User: The target is bacterial GTP cyclohydrolase FolE2: MSIPDIQSQTDNRKITIDKVGVKGIRYPIVVQDREKGIQHSVADLNIYVELPHHRRGTHMSRFLEVLNRYHTEVFIDKLDAFLSELKTTLKADSAYIDIMFPFFMKKQAPVSRVSSLLGYDCSFNASFKDCFELWIGVKVPVTTLCPCSKAISVYGAHNQRSDIFIKVRYREFVWLEELIQLAEKHSSCEIYPILKRSDEKYVTEKAYNNPKFVEDVVREITLELNKDKRITGFYVEAENFESVHNHNAYALISRNL

My starting design is a 63-residue minibinder: MTDWREIIAYLYKMIAKAMDDEEDIEEWKYLLQYMRQRAKNPDEREAFQQLEQIVEQIMERRN

Co-folded model of the target and the binder:
Amino acid sequence: MSIPDIQSQTDNRKITIDKVGVKGIRYPIVVQDREKGIQHSVADLNIYVELPHHRRGTHMSRFLEVLNRYHTEVFIDKLDAFLSELKTTLKADSAYIDIMFPFFMKKQAPVSRVSSLLGYDCSFNASFKDCFELWIGVKVPVTTLCPCSKAISVYGAHNQRSDIFIKVRYREFVWLEELIQLAEKHSSCEIYPILKRSDEKYVTEKAYNNPKFVEDVVREITLELNKDKRITGFYVEAENFESVHNHNAYALISRNL
Amino acid sequence: MTDWREIIAYLYKMIAKAMDDEEDIEEWKYLLQYMRQRAKNPDEREAFQQLEQIVEQIMERRN
């Protein structure tokens, strides 16, 4: 006597589900590091398939079964094989994975040269419907100084924390570090985790002499991304966390190249 | 390898390998701090915290 397969039953509501699966899976990964070769991290994974309109459910345990066939140290290099195998195992036309993880870079303070590590929230977003597609993303904390605040205030402008998000699709490999450095370059000043008094003076003056609207940030980054022939699409976002106002300034540019 | 106990065992193995190769383990401390701060339940938080403390003790002994 067999146990009924409720998930494979027919559904009469005739509604396709664009994504169904599992979220929040902890999974160790190994990512490329430009200085050190590799970096170890621990990711949160979301894994999905499309559910055709005629099928009632999905076997959720099969997502983990397929994932467990892969070695963590090579998993990022085999996302196309993983998604292809997932499509076969779940009999799905499309599969998706979101990978969110911290990526650490050494930062040296600008005057004192004190070293520290800064963690950046990074992502890989992959899909496989007709073909494999991969997007890489970085979220970069920076300092911005509002041009309007500078123009009005005789005694000093208000420095603000900002987040810059860059997500790209590429035809030739792009380093996470390249995207992080691009974001920091077009801010008022980058963040350093450890600063001595001389460093604090430097970062304050740099931000003051380099005011940026969110529009300036996204336009400047877009100009550089447009020149990079490796890149086939991108999203650039900037958000300023304003302490004087109840709301944040925001800008987004996206391109499909 | 999705069970947090397996993940802790894996990380411990990688840290031990780094120690055997006389590599700097400071980056592991930062990763473990990140994981502790974003732990999904108290057992996971305690496990990452214990491993973080082990790395800190090793670093203090080397200094």

How does it sit?

Reply: Its first two helices lie across target strands, covering R26, P28, H40, V42 and F104. Its N-terminus reaches target N68, and binder E27 and E44 form salt bridges with target K36 and R26, respectively. All structures and binding changes here are computational predictions, not observations.

User: In the binder's second helix, L31 packs against target S41 and F104, while Y34 touches target P102 and hydrogen-bonds to D121. Does L31->Q + Y34->V loosen the hold?

Reply: Yes, the predicted hold is weaker. Q31 keeps only F104, and V34 touches P102 and F104 without the hydrogen bond. A polar amide may suit this hydrophobic patch poorly, but either substitution could be responsible.

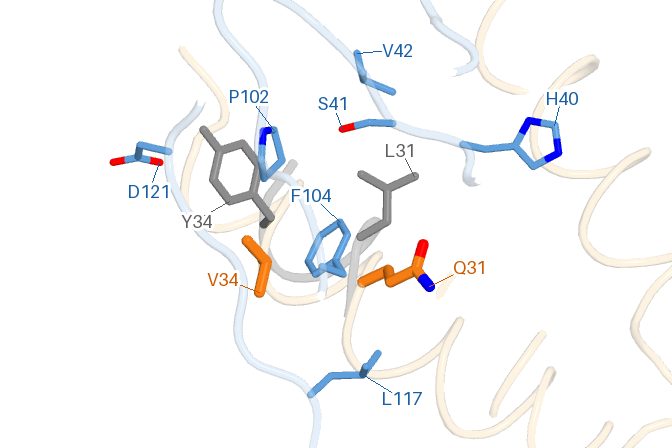
L31->Q + Y34->V near target S41, P102, F104 and D121, with old side chains gray, new ones orange and target residues blue. Each close-up shows one of several predicted models, with close polar atoms joined by dashes; the description keeps to bonds found in a majority of the models.

User: Binder Y10, in the first helix, rests on target P28 and hydrogen-bonds to T72. Should I expect Y10->F to boost binding?

Reply: No, expect a decline. The ring still meets P28, but the bond to T72 goes with the hydroxyl, suggesting that this polar link matters.

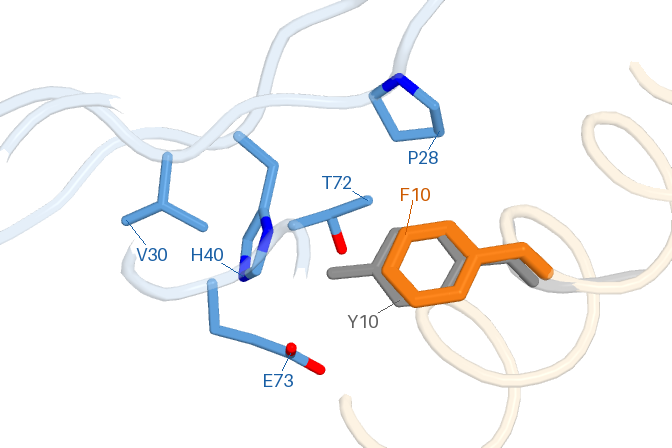
Y10->F beside target P28, T72 and E73.

User: Binder K40, in a loop, hydrogen-bonds to the target's G24 backbone and lies against the similarly charged R26. Is the K40->N variant worse than the working design?

Reply: No, they are predicted to be comparable. N40 only grazes R26, so relief from repulsion may offset the lost contacts. Binder Y34 also loses its bond to target D121, which suggests that bond is dispensable.

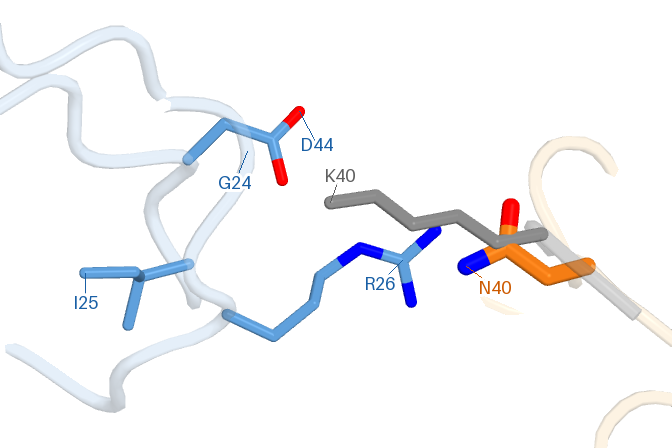
K40->N near target G24 and R26.

User: I only have budget for improvements. Binder L11, in the first helix, packs against target V42. Does L11->V qualify?

Reply: It doesn't; predicted binding goes down. Valine is still hydrophobic but shorter, and it hardly reaches V42, probably leaving a gap.

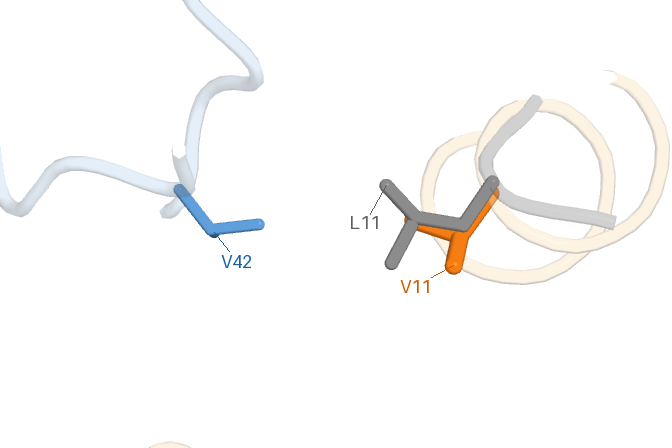
L11->V opposite target V42.

User: Take those two positions together, L11 on target V42 and K40 by target G24 and R26. Does L11->P + K40->L weaken the hold?

Reply: Yes, the modelled hold is far weaker. P11 has no lasting target contact, and L40 just brushes R26. Proline probably disrupts the first helix as well as losing the packing, though the pair doesn't isolate it.

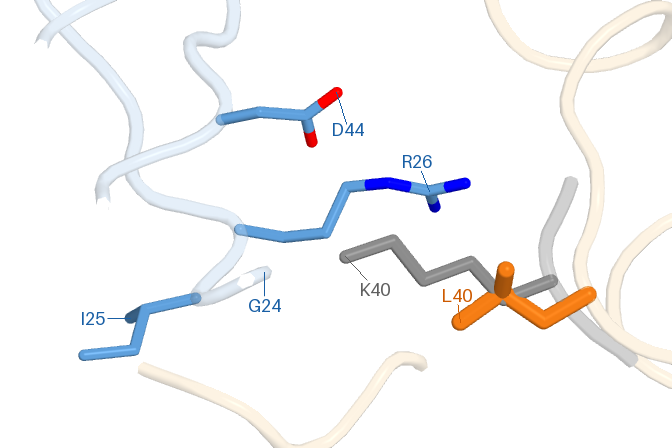
K40->L near target G24 and R26.

User: Binder Y30, in the second helix, lies on target F104 and L117. Should I expect a boost from Y30->F?

Reply: No, expect about the same binding. F30 keeps both contacts, so the hydroxyl seems to add little here. The starting sequence remains the working design.

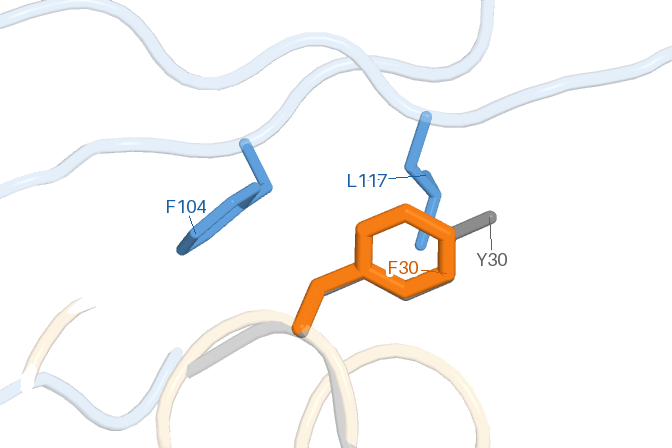
Y30->F against target F104 and L117.

User: Binder E26, in the second helix, skims target L117, and K40 meets target G24 and R26. Is E26->M + K40->L worse than the working design?

Reply: No, they are comparable in the predictions. M26 still only skims L117, and L40 packs against R26 without the G24 bond. Position 40 again seems able to do without lysine.

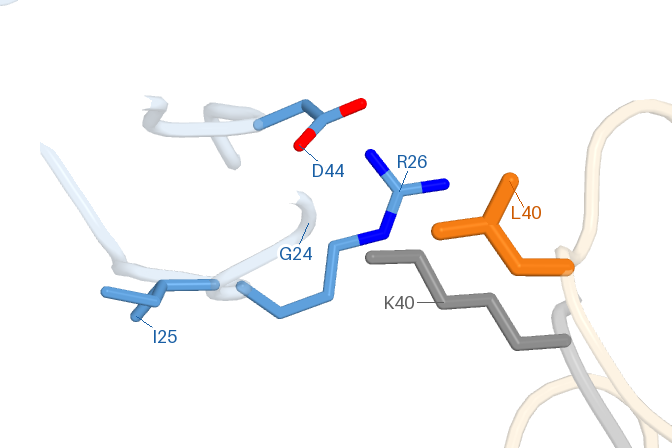
K40->L beside target G24, I25 and R26.

User: With Y30 on target F104 and L117, and K40 by target G24 and R26, would Y30->I + K40->I earn a place in my budget?

Reply: It wouldn't; computed binding falls. I30 keeps both partners, but I40 loses steady contact, and binder R38 loses its backbone hydrogen bond with target R26. Isoleucine branches close to the backbone and may strain either the helix or the loop.

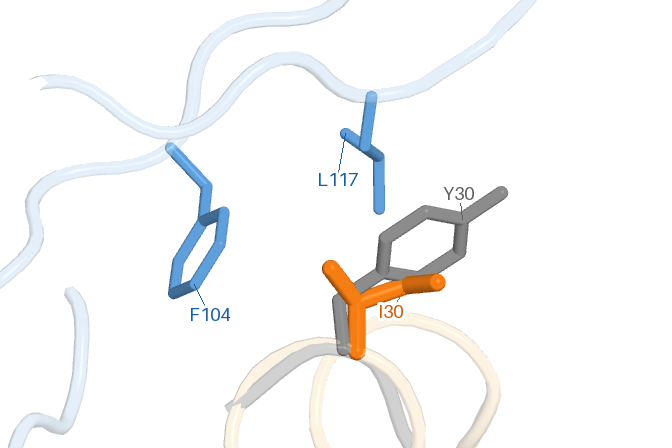
Y30->I against target F104 and L117.

User: Binder F48, in the third helix, has no steady target contact. Does F48->Y reduce the hold?

Reply: No, the predicted hold becomes firmer, and this is now the working design. Y48 makes no steady target contact either, so the contacts don't explain the gain.

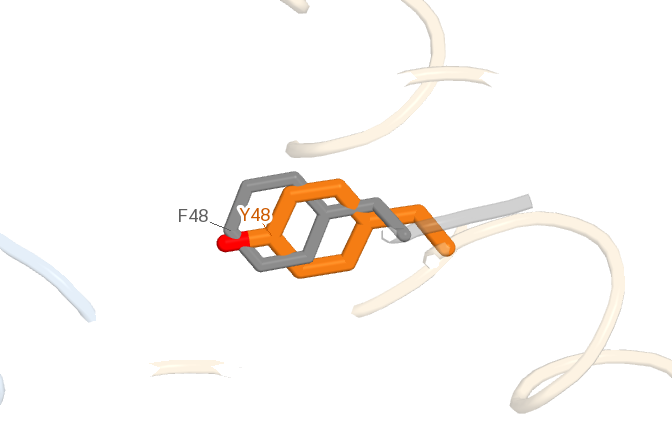
F48->Y, with no target residue close enough to draw.

User: Binder L11 touches target V42, and M35, in the second helix, touches target R26 and V42. Should I expect L11->M + M35->Y to boost binding?

Reply: No, expect a large decline. M11 keeps V42, while Y35 keeps both partners and adds P102 and a hydrogen bond to the V42 backbone. Elsewhere, binder M14 loses target H40, and binder M1 loses its bond to target N68. Changing both residues around V42 may unsettle the fit, despite the added contacts.

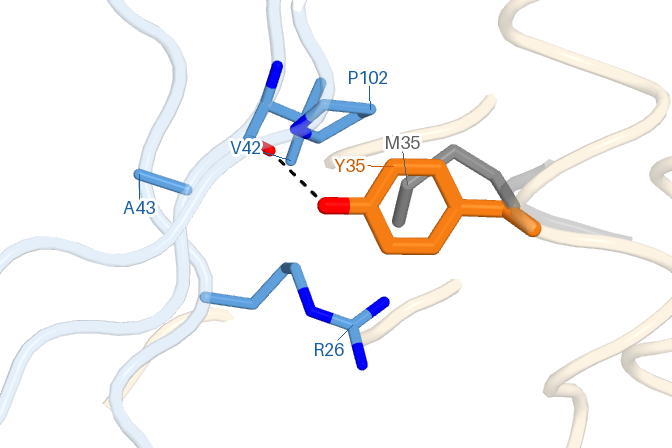
M35->Y among target R26, V42 and P102.

User: Binder R5, in the first helix, has no regular target partner. Is the R5->E variant worse than the working design?

Reply: No, predicted binding is similar. E5 also stays clear of the target, which probably explains why reversing the charge matters so little.

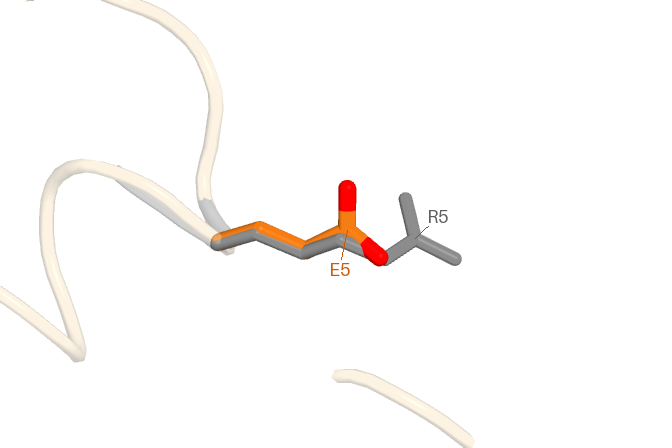
R5->E, with no target residue near enough to show.

User: At the binder's N-terminus, M1 packs against target P28 and makes a backbone hydrogen bond with N68. Does M1->G qualify as an improvement?

Reply: It doesn't; modelled binding goes down. G1 only brushes target R26, Y27 and N68. Without a side chain resting on P28, the terminus is probably less well anchored.

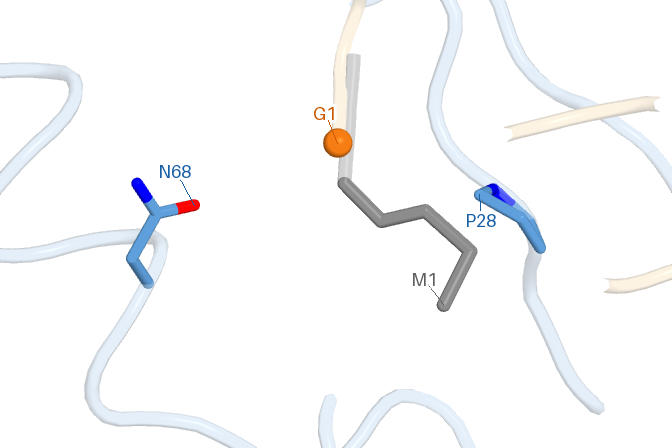
M1->G near target P28 and N68.

User: Binder M14, in the first helix, packs against target H40, and Y30 against target F104 and L117. Does M14->L + Y30->A loosen the hold?

Reply: No, the computed hold is firmer, and both substitutions join Y48 in the working design. L14 keeps H40, A30 touches only F104, and binder E26 now packs against target L117. Alanine favors helices and may let this one settle closer, while leucine may fit H40 better. Neither can be credited alone.

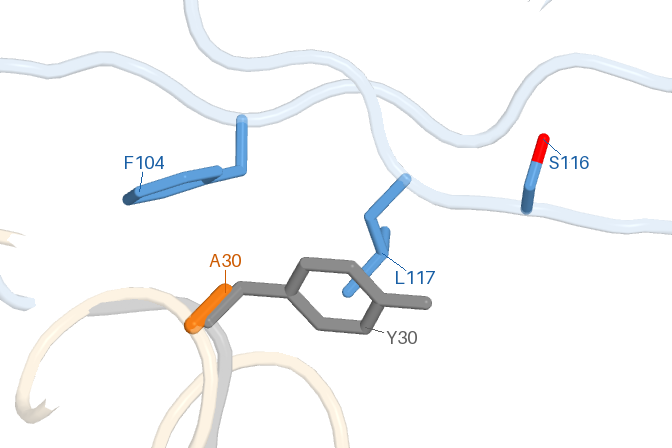
Y30->A near target F104 and L117.

User: Binder M35 still sits on target R26 and V42. Should I expect M35->W to boost binding?

Reply: No, expect little change, so methionine stays. W35 keeps both partners, adds target A43, D44 and P102, and hydrogen-bonds to the V42 backbone. Binder K40 stops packing against R26, which may offset those gains. There is apparently room for a large ring, but no net benefit.

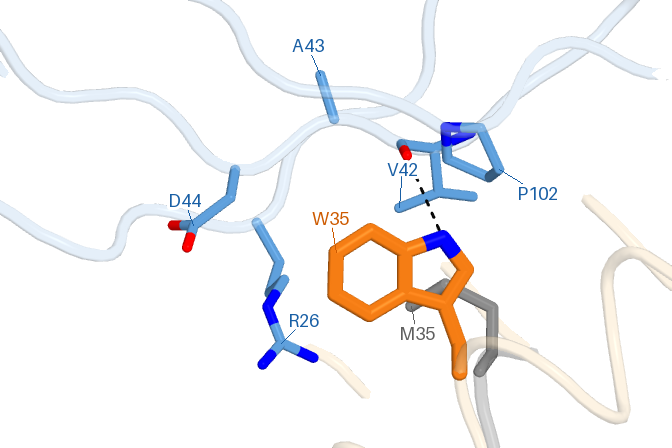
M35->W among target R26, V42, A43, D44 and P102.

User: Binder M1 meets target P28 and N68, and L11 meets target V42. Is M1->E + L11->F worse than the working design?

Reply: Yes, it is predicted to be far worse. E1 loses both partners and only grazes target L64. F11 still touches V42, but binder R38 and K40 lose their hydrogen bonds to target R26 and G24. Losing the terminal anchor and crowding V42 could both contribute.

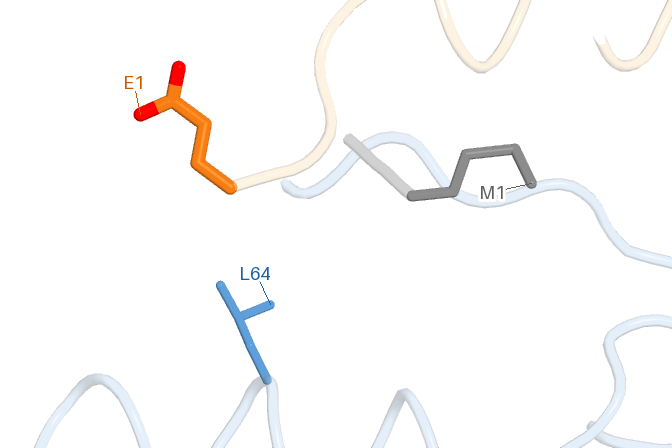
M1->E near target L64, with the old binder laid onto the new pose.

User: Binder Y48 has no steady target partner. Does Y48->W merit my budget?

Reply: It doesn't; predicted binding is about flat, so tyrosine stays. W48 reaches target V42, but binder E26 and K40 stop packing against target L117 and R26, perhaps cancelling the benefit.

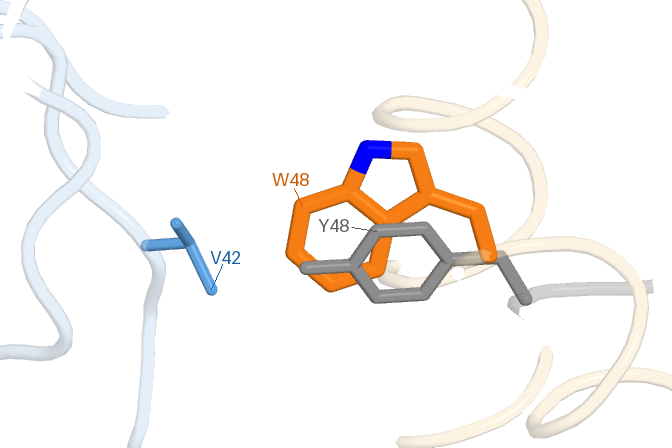
Y48->W near target V42.

User: Which design comes out best overall?

Reply: The one carrying M14->L + Y30->A + F48->Y, which has a confidently modelled interface and is predicted to bind better than the start: MTDWREIIAYLYKLIAKAMDDEEDIEEWKALLQYMRQRAKNPDEREAYQQLEQIVEQIMERRN

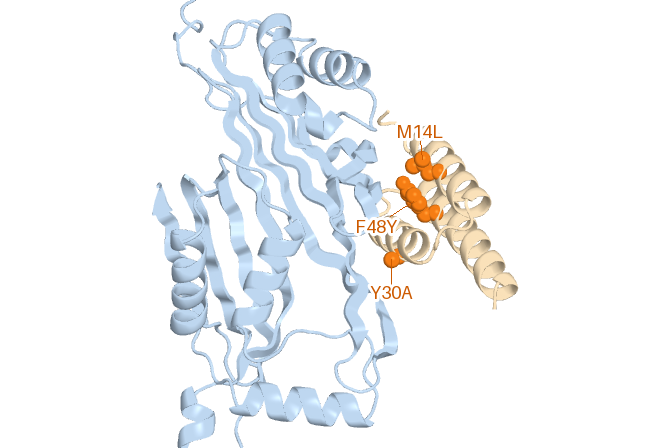
The final complex, with the target pale blue, the binder pale orange and the side chains that differ from the start as orange spheres.

User: What does this target want from a binder?

Reply: The predictions favor hydrophobic packing around target P28, V42 and F104, edged with polar links. In the binder, that means methionine at position 1 to rest on P28, tyrosine at 10 to hydrogen-bond with T72, and leucine at 11 to reach V42. L31 and Y34 are worth keeping, though they were only changed together. The salt bridges from E27 and E44 persist, but neither residue was substituted.

The predictions also favor leucine at 14 paired with alanine at 30, and tyrosine over phenylalanine at 48. Position 5 tolerates a charge reversal, 35 accepts tryptophan, and 40 does not need lysine.

They argue against stripping the side chain from position 1, removing the hydroxyl at 10, or putting isoleucine at both 30 and 40. Every design that replaces L11 is predicted to bind less well, although only valine was tried alone. Extra contacts by themselves are no assurance of better predicted binding.